# Designing a minibinder against an actinomycete helix-turn-helix protein

The target was a helix-turn-helix protein from Actinomycetes. Its binding site spanned several helices and their adjoining loops, mixing aliphatic and aromatic side chains with charged and polar ones.

Target sequence: MKLTDLKTSDQIVAERRRKDPEFREAWDRLAIAREIAVQVVRYRTDNDLSQRDLAERVGLKQPAVARLENAEIQPTLDTLAKLTRATGLAFAIGVAGGAVHLLPSHVADAA

Starting minibinder, 63 residues: SIVEELKERLKEKYGENSNLYKDLIKLIEEKKPSEEQAKEMIFILKDPDPVKAYHKISFFLNQ

Co-folded model of the target and the binder:
């Protein structure tokens, strides 16, 4: 049996979403927060920063950075603005049909 | 235990001195996942994107 027959991380998420309605609700409700969190963690990793280092750069407290990276709450527009100013990240947000999501990076860059 | 295996695999993937490893170890010690939850996280670590793996594990631990 090859490694390609092993479960993927996406399959693990799908199984948990199916088995646990509270997990499913949180996972789906926080989709935009999770997308932003991935970009924030990637920035921190690329720059070899601790959460405290990032917090100092952005003007947040370390627990706020942890909540942002864990996608525990929706970031505010003010928090997004601080992130872009401090890190150079850019976010383009689409709101349509009752959903909120990040648009592709080339759209964010053009803005 | 499976939790200890998870910690060892985190060290292998991120490096003992990395901020991501340290942050996840701290979170595991705080949240104390079950053996079954740790099994799920070991599979999640196979995500080829280490940032997505980190984020998914972090999200799972906070639920």
């Amino acid at each position: 049996m090859k490694l390609t027959d092993l479960k993927t991380s996406d399959q693990i998420v799908a199984e948990r979403r199916r088995k646990d309605p509270e997990f499913r609700e949180a996972w789906d409700r926080l989709a935009i927060a999770r997308e932003i969190a991935v970009q924030v963690v990637r920035y921190r990793t690329d720059n070899d920063l601790s959460q405290r280092d990032l917090a100092e750069r952005v003007g947040l407290k370390q627990p706020a950075v942890a909540r942002l990276e864990n996608a525990e709450i929706q970031p505010t527009l003010d928090t997004l603005a601080k992130l872009t100013r401090a890190t150079g990240l850019a976010f383009a947000i689409g709101v349509a049909g009752g959903a909120v999501h990040l648009l592709p990076s080339h759209v964010a860059d053009a803005a | 235990s499976i939790v200890e295996e998870l910690k060892e695999r985190l060290k292998e993937k991120y490096g003992e001195n990395s901020n991501l490893y340290k942050d996840l170890i701290k979170l595991i010690e705080e949240k104390k996942p079950s053996e079954e939850q740790a099994k799920e996280m070991i599979f999640i670590l196979k995500d080829p994107d280490p940032v997505k793996a980190y984020h998914k594990i972090s999200f799972f631990l906070n639920q």

All structures and outcomes here were computed rather than measured, so every effect on binding is a prediction. At each step, a script mutated the baseline, meaning the best design up to that point. Mutations always refer to the binder.

## 1. Glu40→Asp and Lys52→Tyr

Together, Glu40→Asp and Lys52→Tyr were predicted to improve binding greatly, and both entered the baseline. In helix 3, Asp40 touched target Ile12 as the glutamate had. In helix 4, Lys52 had only grazed target Val38 and Arg42, whereas tyrosine rested against Val38. Elsewhere, binder Phe43 reached target Lys7, and binder His55 lost its hydrogen bond to the target's Glu69 backbone. Better nonpolar packing may have helped, but this step did not separate the mutations.

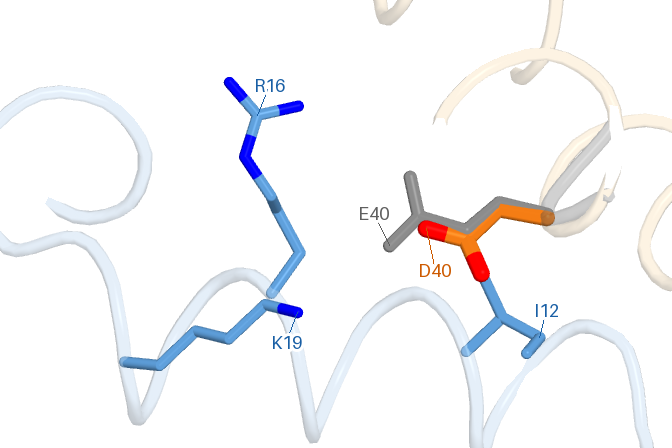
Glu40→Asp, with the old side chain in gray, the new one in orange, and target Ile12, Arg16 and Lys19 in blue. These views use one predicted model apiece and draw its polar contacts as dashes; only those that persist from model to model count as bonds in the text.

## 2. Glu36→Tyr and Asp47→Gly

Predicted binding was sharply reduced by Glu36→Tyr with Asp47→Gly, and the pair was dropped. Glu36, in helix 3, had made no stable contact, while loop residue Asp47 had hydrogen-bonded to target Ser9, despite lying near the like-charged target Asp10. The mutant could not be placed reliably. Glycine may have cost that bond and loosened the loop, though tyrosine could share the blame.

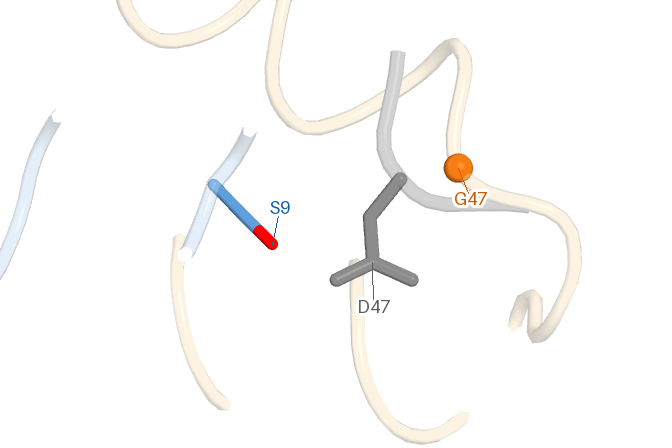
Asp47→Gly beside target Ser9.

## 3. Val51→Gln

The Val51→Gln variant was expected to be a much weaker binder and was discarded. This helix 4 valine had nestled among target Val38, Val41 and Arg42. With glutamine, no dependable arrangement of the complex emerged, suggesting that a longer, polar side chain suited this largely nonpolar patch poorly.

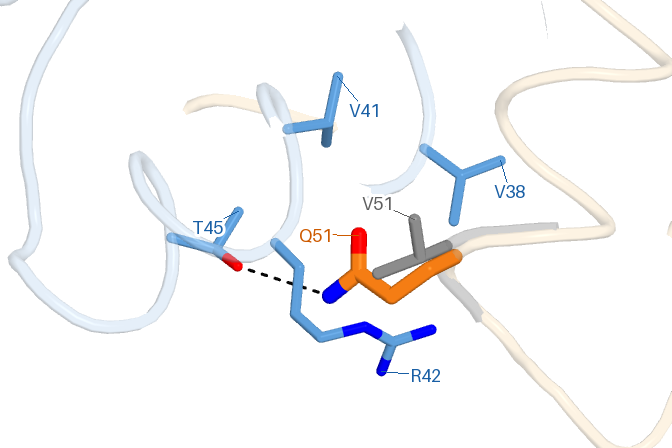
Val51→Gln with target Val38, Val41, Arg42 and Thr45.

## 4. His55→Trp

His55→Trp was predicted to impair binding severely, so the baseline stood. In helix 4, histidine had lain against target Arg34 and Val38. The mutant's position on the target was uncertain, perhaps because the larger indole ring did not fit there.

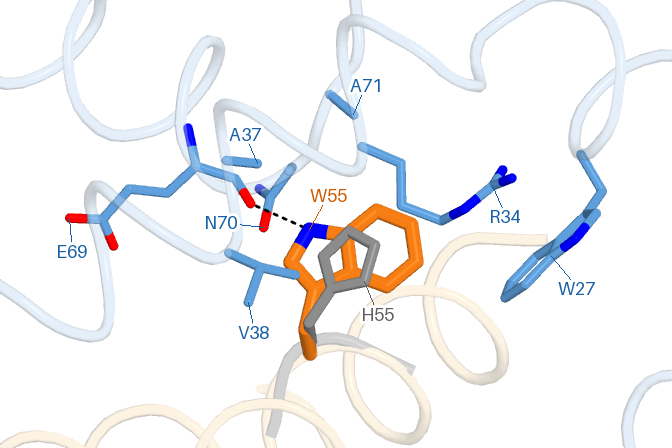
His55→Trp among target residues including Arg34, Val38 and Glu69.

## 5. Phe43→Asp

Phe43→Asp was inferior by the score and was not kept. The helix 3 phenylalanine had covered target Lys7 and Ile12, but aspartate touched only Ile12 and formed no salt bridge with the lysine. An aromatic ring probably matched the hydrocarbon parts of those side chains better than a small carboxylate.

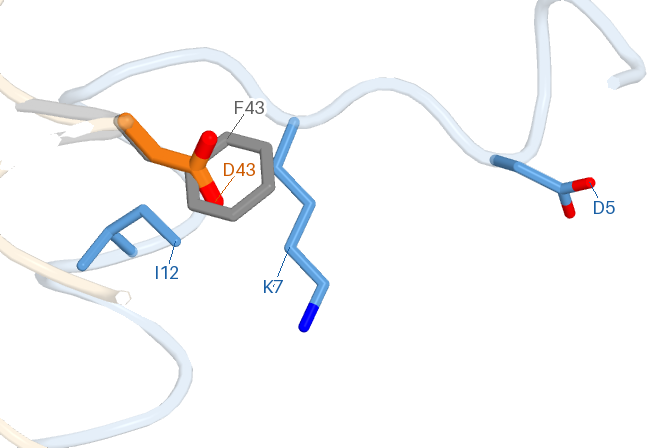
Phe43→Asp near target Asp5, Lys7 and Ile12.

## 6. Asn19→Pro

With Asn19→Pro, predicted binding was greatly reduced, and the mutation was rejected. Asn19, in helix 2, had hydrogen-bonded to the backbone of target Leu49 and touched both Leu49 and Ser50. Proline lay against target Asp48 and Leu49 without that bond. Farther away, binder Phe59 lost target Arg34 and Ala71, and binder Asn62 lost target Asn70. Proline's rigid backbone may have disturbed the helix and shifted how the binder sat.

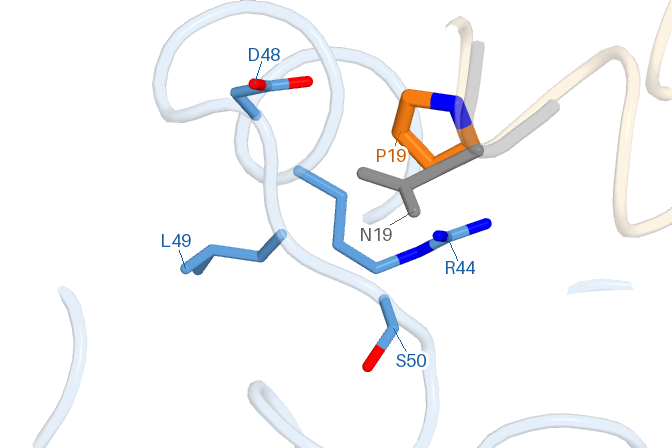
Asn19→Pro with target Arg44, Asp48, Leu49 and Ser50.

## 7. Lys56→Leu

Lys56→Leu was expected to give a much stronger binder and became part of the baseline. The helix 4 lysine had formed a hydrogen bond with target Ser9 and a salt bridge with target Asp10. Leucine instead met target Val13 and Trp27. Binder His55 regained its bond to the target's Glu69 backbone, although some packing against target Val38 and Val41 disappeared. Burying nonpolar surface was probably worth more than the lysine's polar bonds, which had to compete with water.

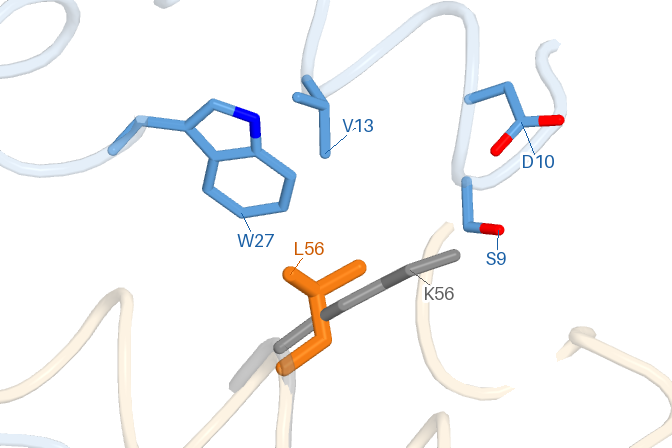
Lys56→Leu with target Ser9, Asp10, Val13 and Trp27.

## 8. Leu20→Ile and Asp47→Glu

The combination of Leu20→Ile and Asp47→Glu was predicted to impair binding, and neither was retained. In helix 2, Leu20 had skimmed target Val41, Arg44 and Thr45, while isoleucine settled on Thr45. Glu47 kept the hydrogen bond to target Ser9 but no longer packed against it. The bond from binder His55 to target Glu69 vanished, as did the contact between binder Leu56 and target Val13. Either mutation could have been responsible.

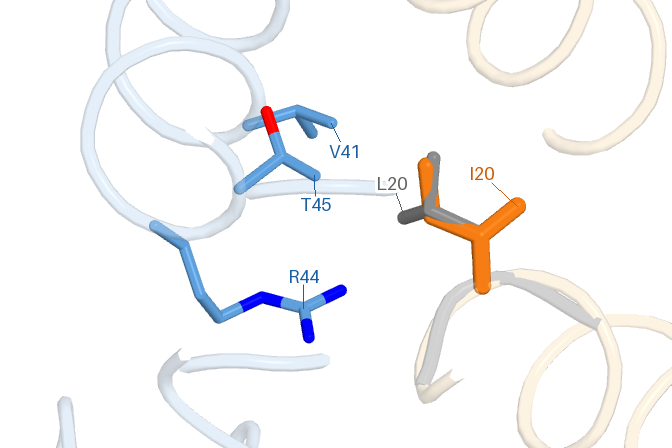
Leu20→Ile near target Val41, Arg44 and Thr45.

## 9. Leu20→Ile and Phe59→Ile

Leu20→Ile paired with Phe59→Ile was far inferior by the score, leaving the baseline in place. Ile20 again touched target Thr45. Phe59, in helix 4, had filled a pocket lined by target Phe23, Trp27, Leu30, Arg34 and Ala71. Isoleucine kept Trp27 and Arg34 and added target Asn70, but lost the rest. Poorer filling was a plausible cause, although its effect was not isolated.

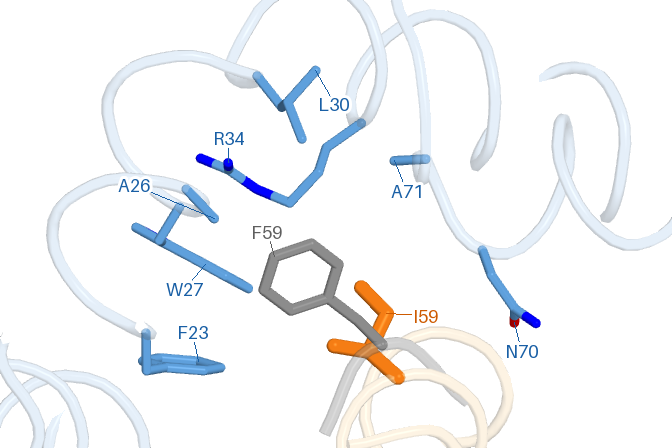
Phe59→Ile among target residues including Phe23, Trp27, Leu30 and Arg34.

## 10. Leu27→Ser

Predicted binding was essentially unchanged by Leu27→Ser, which was not adopted. The helix 2 leucine had only brushed target Asn70, and serine made no lasting contact. Binder Ser58 gained a hydrogen bond to target Asn70, while binder Asn62 lost touch with target Glu72. Position 27 appeared peripheral to the interface.

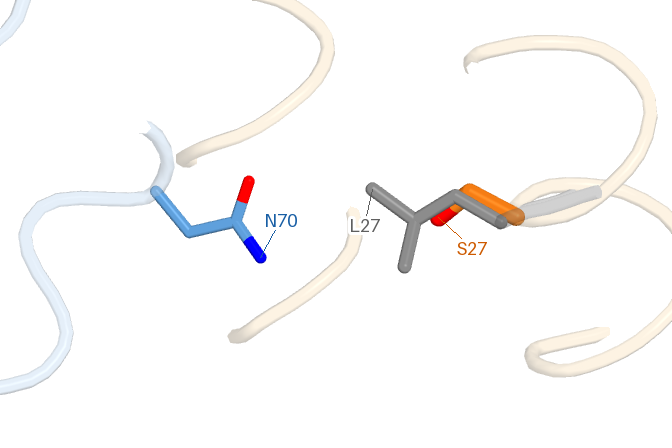
Leu27→Ser beside target Asn70.

## 11. Phe43→Tyr

Phe43→Tyr was about level with the baseline by the score, so phenylalanine stayed. Tyrosine preserved the packing against target Lys7 and Ile12 and added a hydrogen bond to the target's Thr4 backbone. Taken with step 5, this suggested that the ring mattered and the extra bond added little.

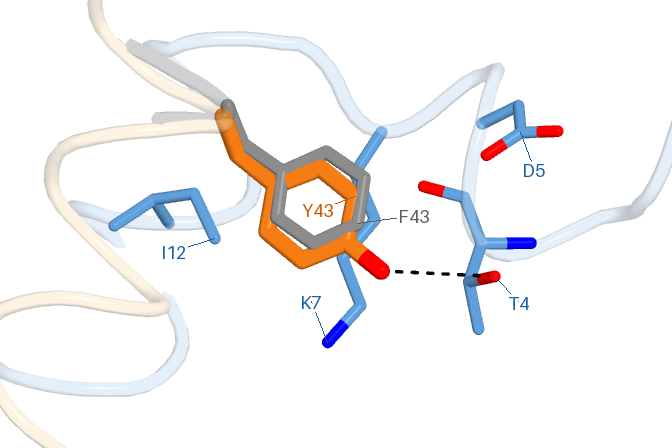
Phe43→Tyr with target Thr4, Asp5, Lys7 and Ile12.

## 12. Phe59→Ser

Phe59→Ser was expected to make a weaker binder and was set aside. Serine exchanged all the ring's pocket contacts for a hydrogen bond to the backbone of target Asn70, and binder Phe60 lost target Val13 and Arg16. New contacts elsewhere, including a hydrogen bond from binder Tyr54 to target Arg44, apparently could not make up for the vacated pocket.

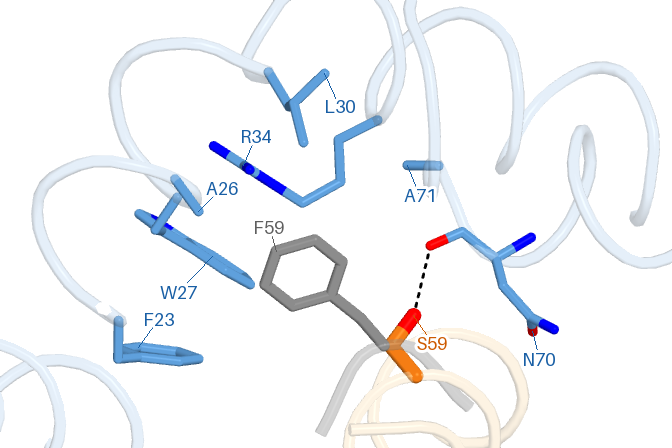
Phe59→Ser among target residues including Phe23, Trp27 and Asn70.

## 13. His55→Gln

Predicted binding was improved by His55→Gln, which was carried forward. Like histidine, glutamine touched target Val38 and hydrogen-bonded to the target's Glu69 backbone, but it lay against target Ala37 in place of Arg34. A slim, flexible polar side chain may have fitted more comfortably than a ring, consistent with the tryptophan result in step 4.

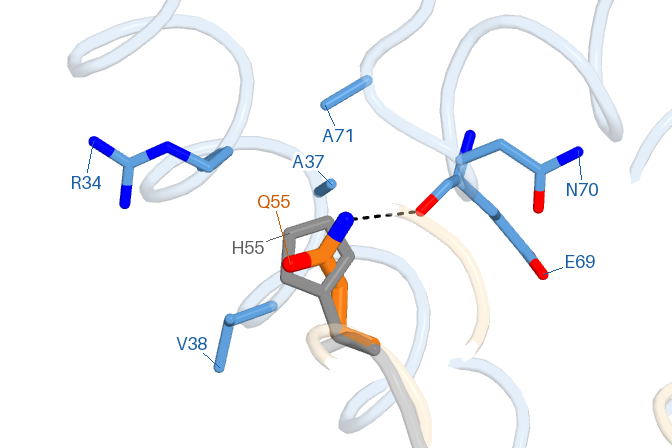
His55→Gln among target residues including Arg34, Ala37, Val38 and Glu69.

## 14. Asn19→Trp

Asn19→Trp left predicted binding about the same and was not taken up. Tryptophan rested on target Leu49 and Ser50 without asparagine's hydrogen bond to the Leu49 backbone. That bond thus seemed replaceable, which pointed to backbone geometry as the likelier problem with proline in step 6.

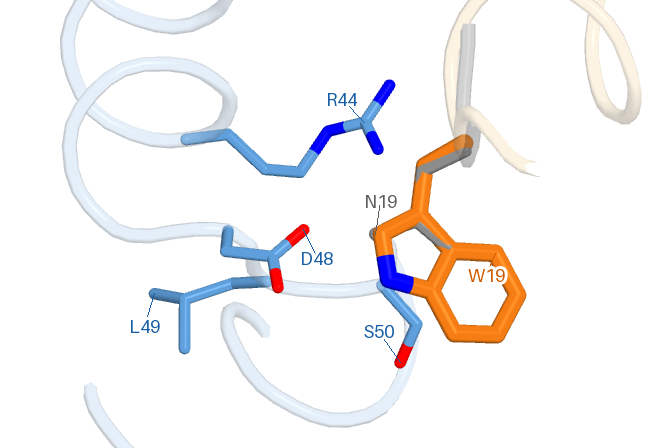
Asn19→Trp near target Arg44, Asp48, Leu49 and Ser50.

## 15. Asn62→Ala

The Asn62→Ala variant was expected to bind about as well as the baseline, which was retained. At the end of helix 4, alanine touched target Glu72 as asparagine had, so the amide probably contributed little.

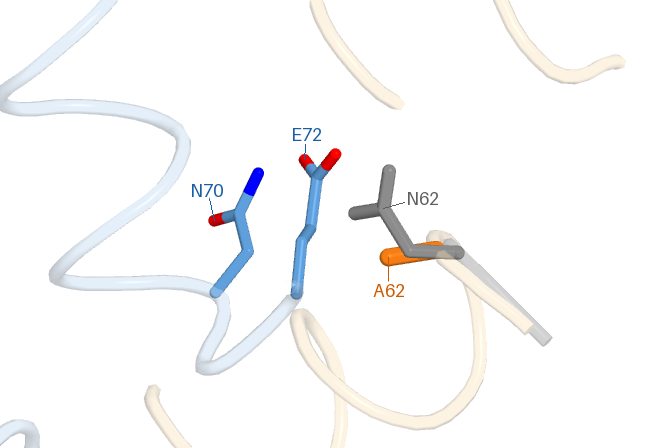
Asn62→Ala with target Asn70 and Glu72.

## 16. Asp49→Val

Asp49→Val was predicted to impair binding and was dropped. The loop aspartate had formed a salt bridge with target Arg42, whereas valine found no consistent partner. Binder Tyr52 regained target Val38, but binder Asp47 and Phe60 lost their packing against target Ser9 and Arg16, respectively. The missing charge pair was the simplest explanation.

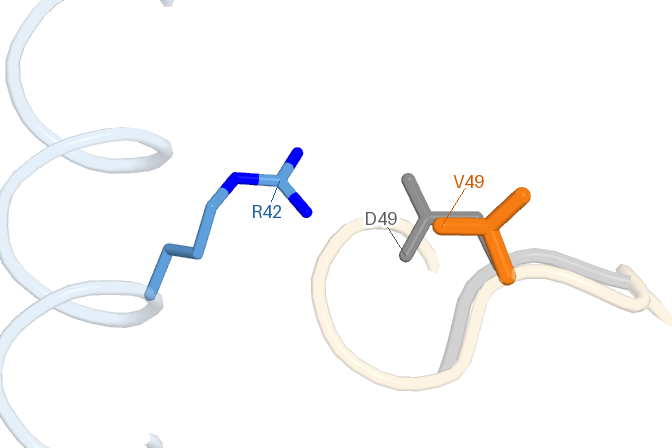
Asp49→Val beside target Arg42.

## 17. Ser58→Tyr and Gln63→Pro

With Ser58→Tyr and Gln63→Pro, predicted binding was greatly reduced, and both were rejected. In helix 4, tyrosine kept serine's contact with target Asn70 and added packing and a hydrogen bond with target Glu72. The terminal Gln63 had leaned on target Phe23, while proline only grazed target Phe23 and Ala26. Despite gains elsewhere, binder Asn19 lost target Leu49 and Ser50, and binder Asp23 lost its salt bridge to target Arg44. The pair may have tilted helix 2 away from the target.

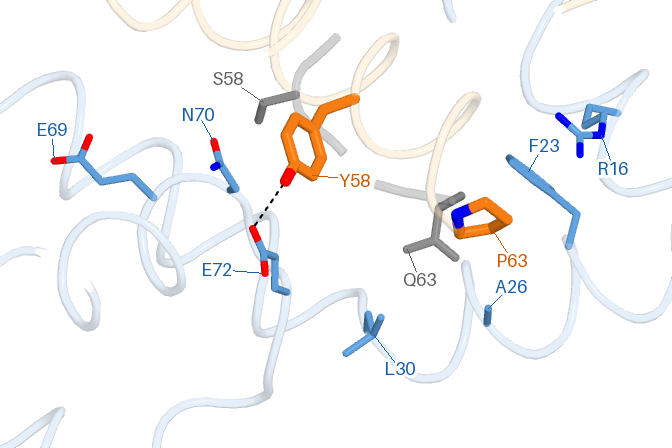
Ser58→Tyr and Gln63→Pro among target residues including Phe23, Ala26, Asn70 and Glu72.

## 18. Leu56→Phe

By the score, Leu56→Phe was inferior, so leucine remained. Phenylalanine still touched target Val13 and Trp27 and also reached target Ser9. However, binder Asp47 lost its hydrogen bond and packing with that serine, and binder Phe60 lost target Val13. The larger ring seemed to crowd out its neighbours.

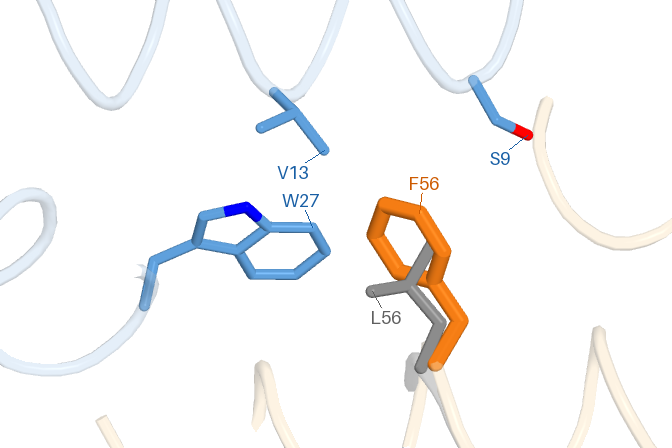
Leu56→Phe with target Ser9, Val13 and Trp27.

## 19. Asp40→Glu

Predicted binding was practically unchanged by Asp40→Glu, and the baseline kept aspartate. Both residues touched target Ile12, and glutamate added a salt bridge with target Arg16 to no evident benefit. Because this reversed part of step 1, it suggested that Lys52→Tyr had supplied most of that gain, although the surrounding design had since changed.

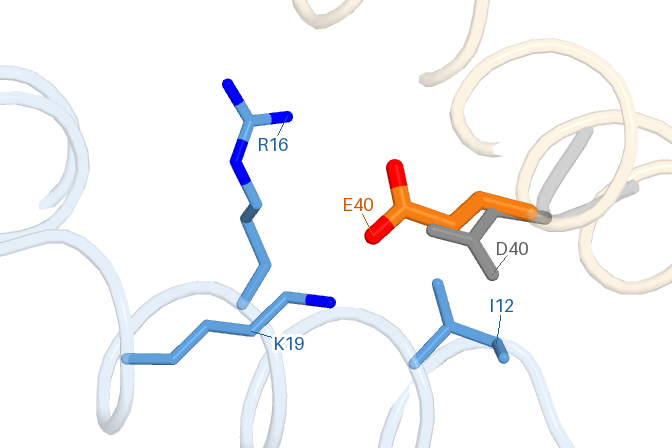
Asp40→Glu with target Ile12, Arg16 and Lys19.

## The resulting design

The best design came from step 13 and carried Glu40→Asp, Lys52→Tyr, His55→Gln and Lys56→Leu. It was expected to be a much stronger binder than the starting design, and its interface was modeled with confidence.

Final sequence: SIVEELKERLKEKYGENSNLYKDLIKLIEEKKPSEEQAKDMIFILKDPDPVYAYQLISFFLNQ

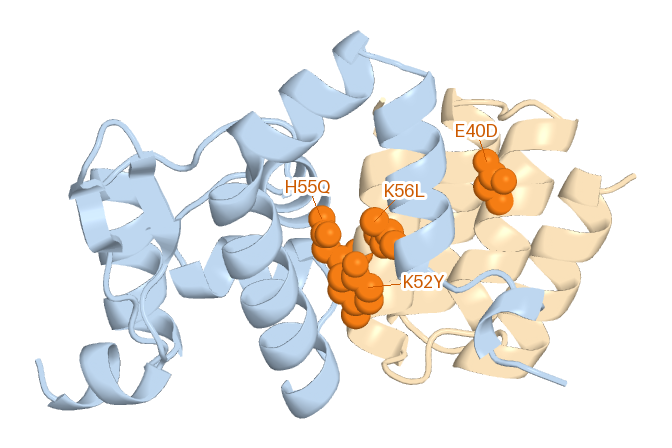
The whole final complex, with the target in pale blue, the binder in pale orange, and side chains that differ from the start as orange spheres.

## What this target wants from a binder

The predictions favored an interface centered on binder helix 4, with nonpolar side chains of suitable size. Val51 sat against target Val38, Val41 and Arg42, Leu56 against target Val13 and Trp27, and Phe59 in the pocket around target Phe23, Trp27 and Leu30. Glutamine was preferred at binder position 55, and tyrosine probably at 52. Binder Tyr54 and Phe60 added packing but were never varied.

Around this core, the predictions favored an aromatic ring at binder position 43 and an aspartate at 49 facing target Arg42. Less direct evidence supported keeping binder Asp47 by target Ser9 and binder Asp23 by target Arg44. Binder positions 27, 40 and 62 tolerated the substitutions tried.

The predictions argued against proline at 19, aspartate at 43, valine at 49, glutamine at 51, tryptophan at 55, lysine or phenylalanine at 56, and smaller side chains at 59. Extra hydrogen bonds or salt bridges at the rim brought no clear predicted gain.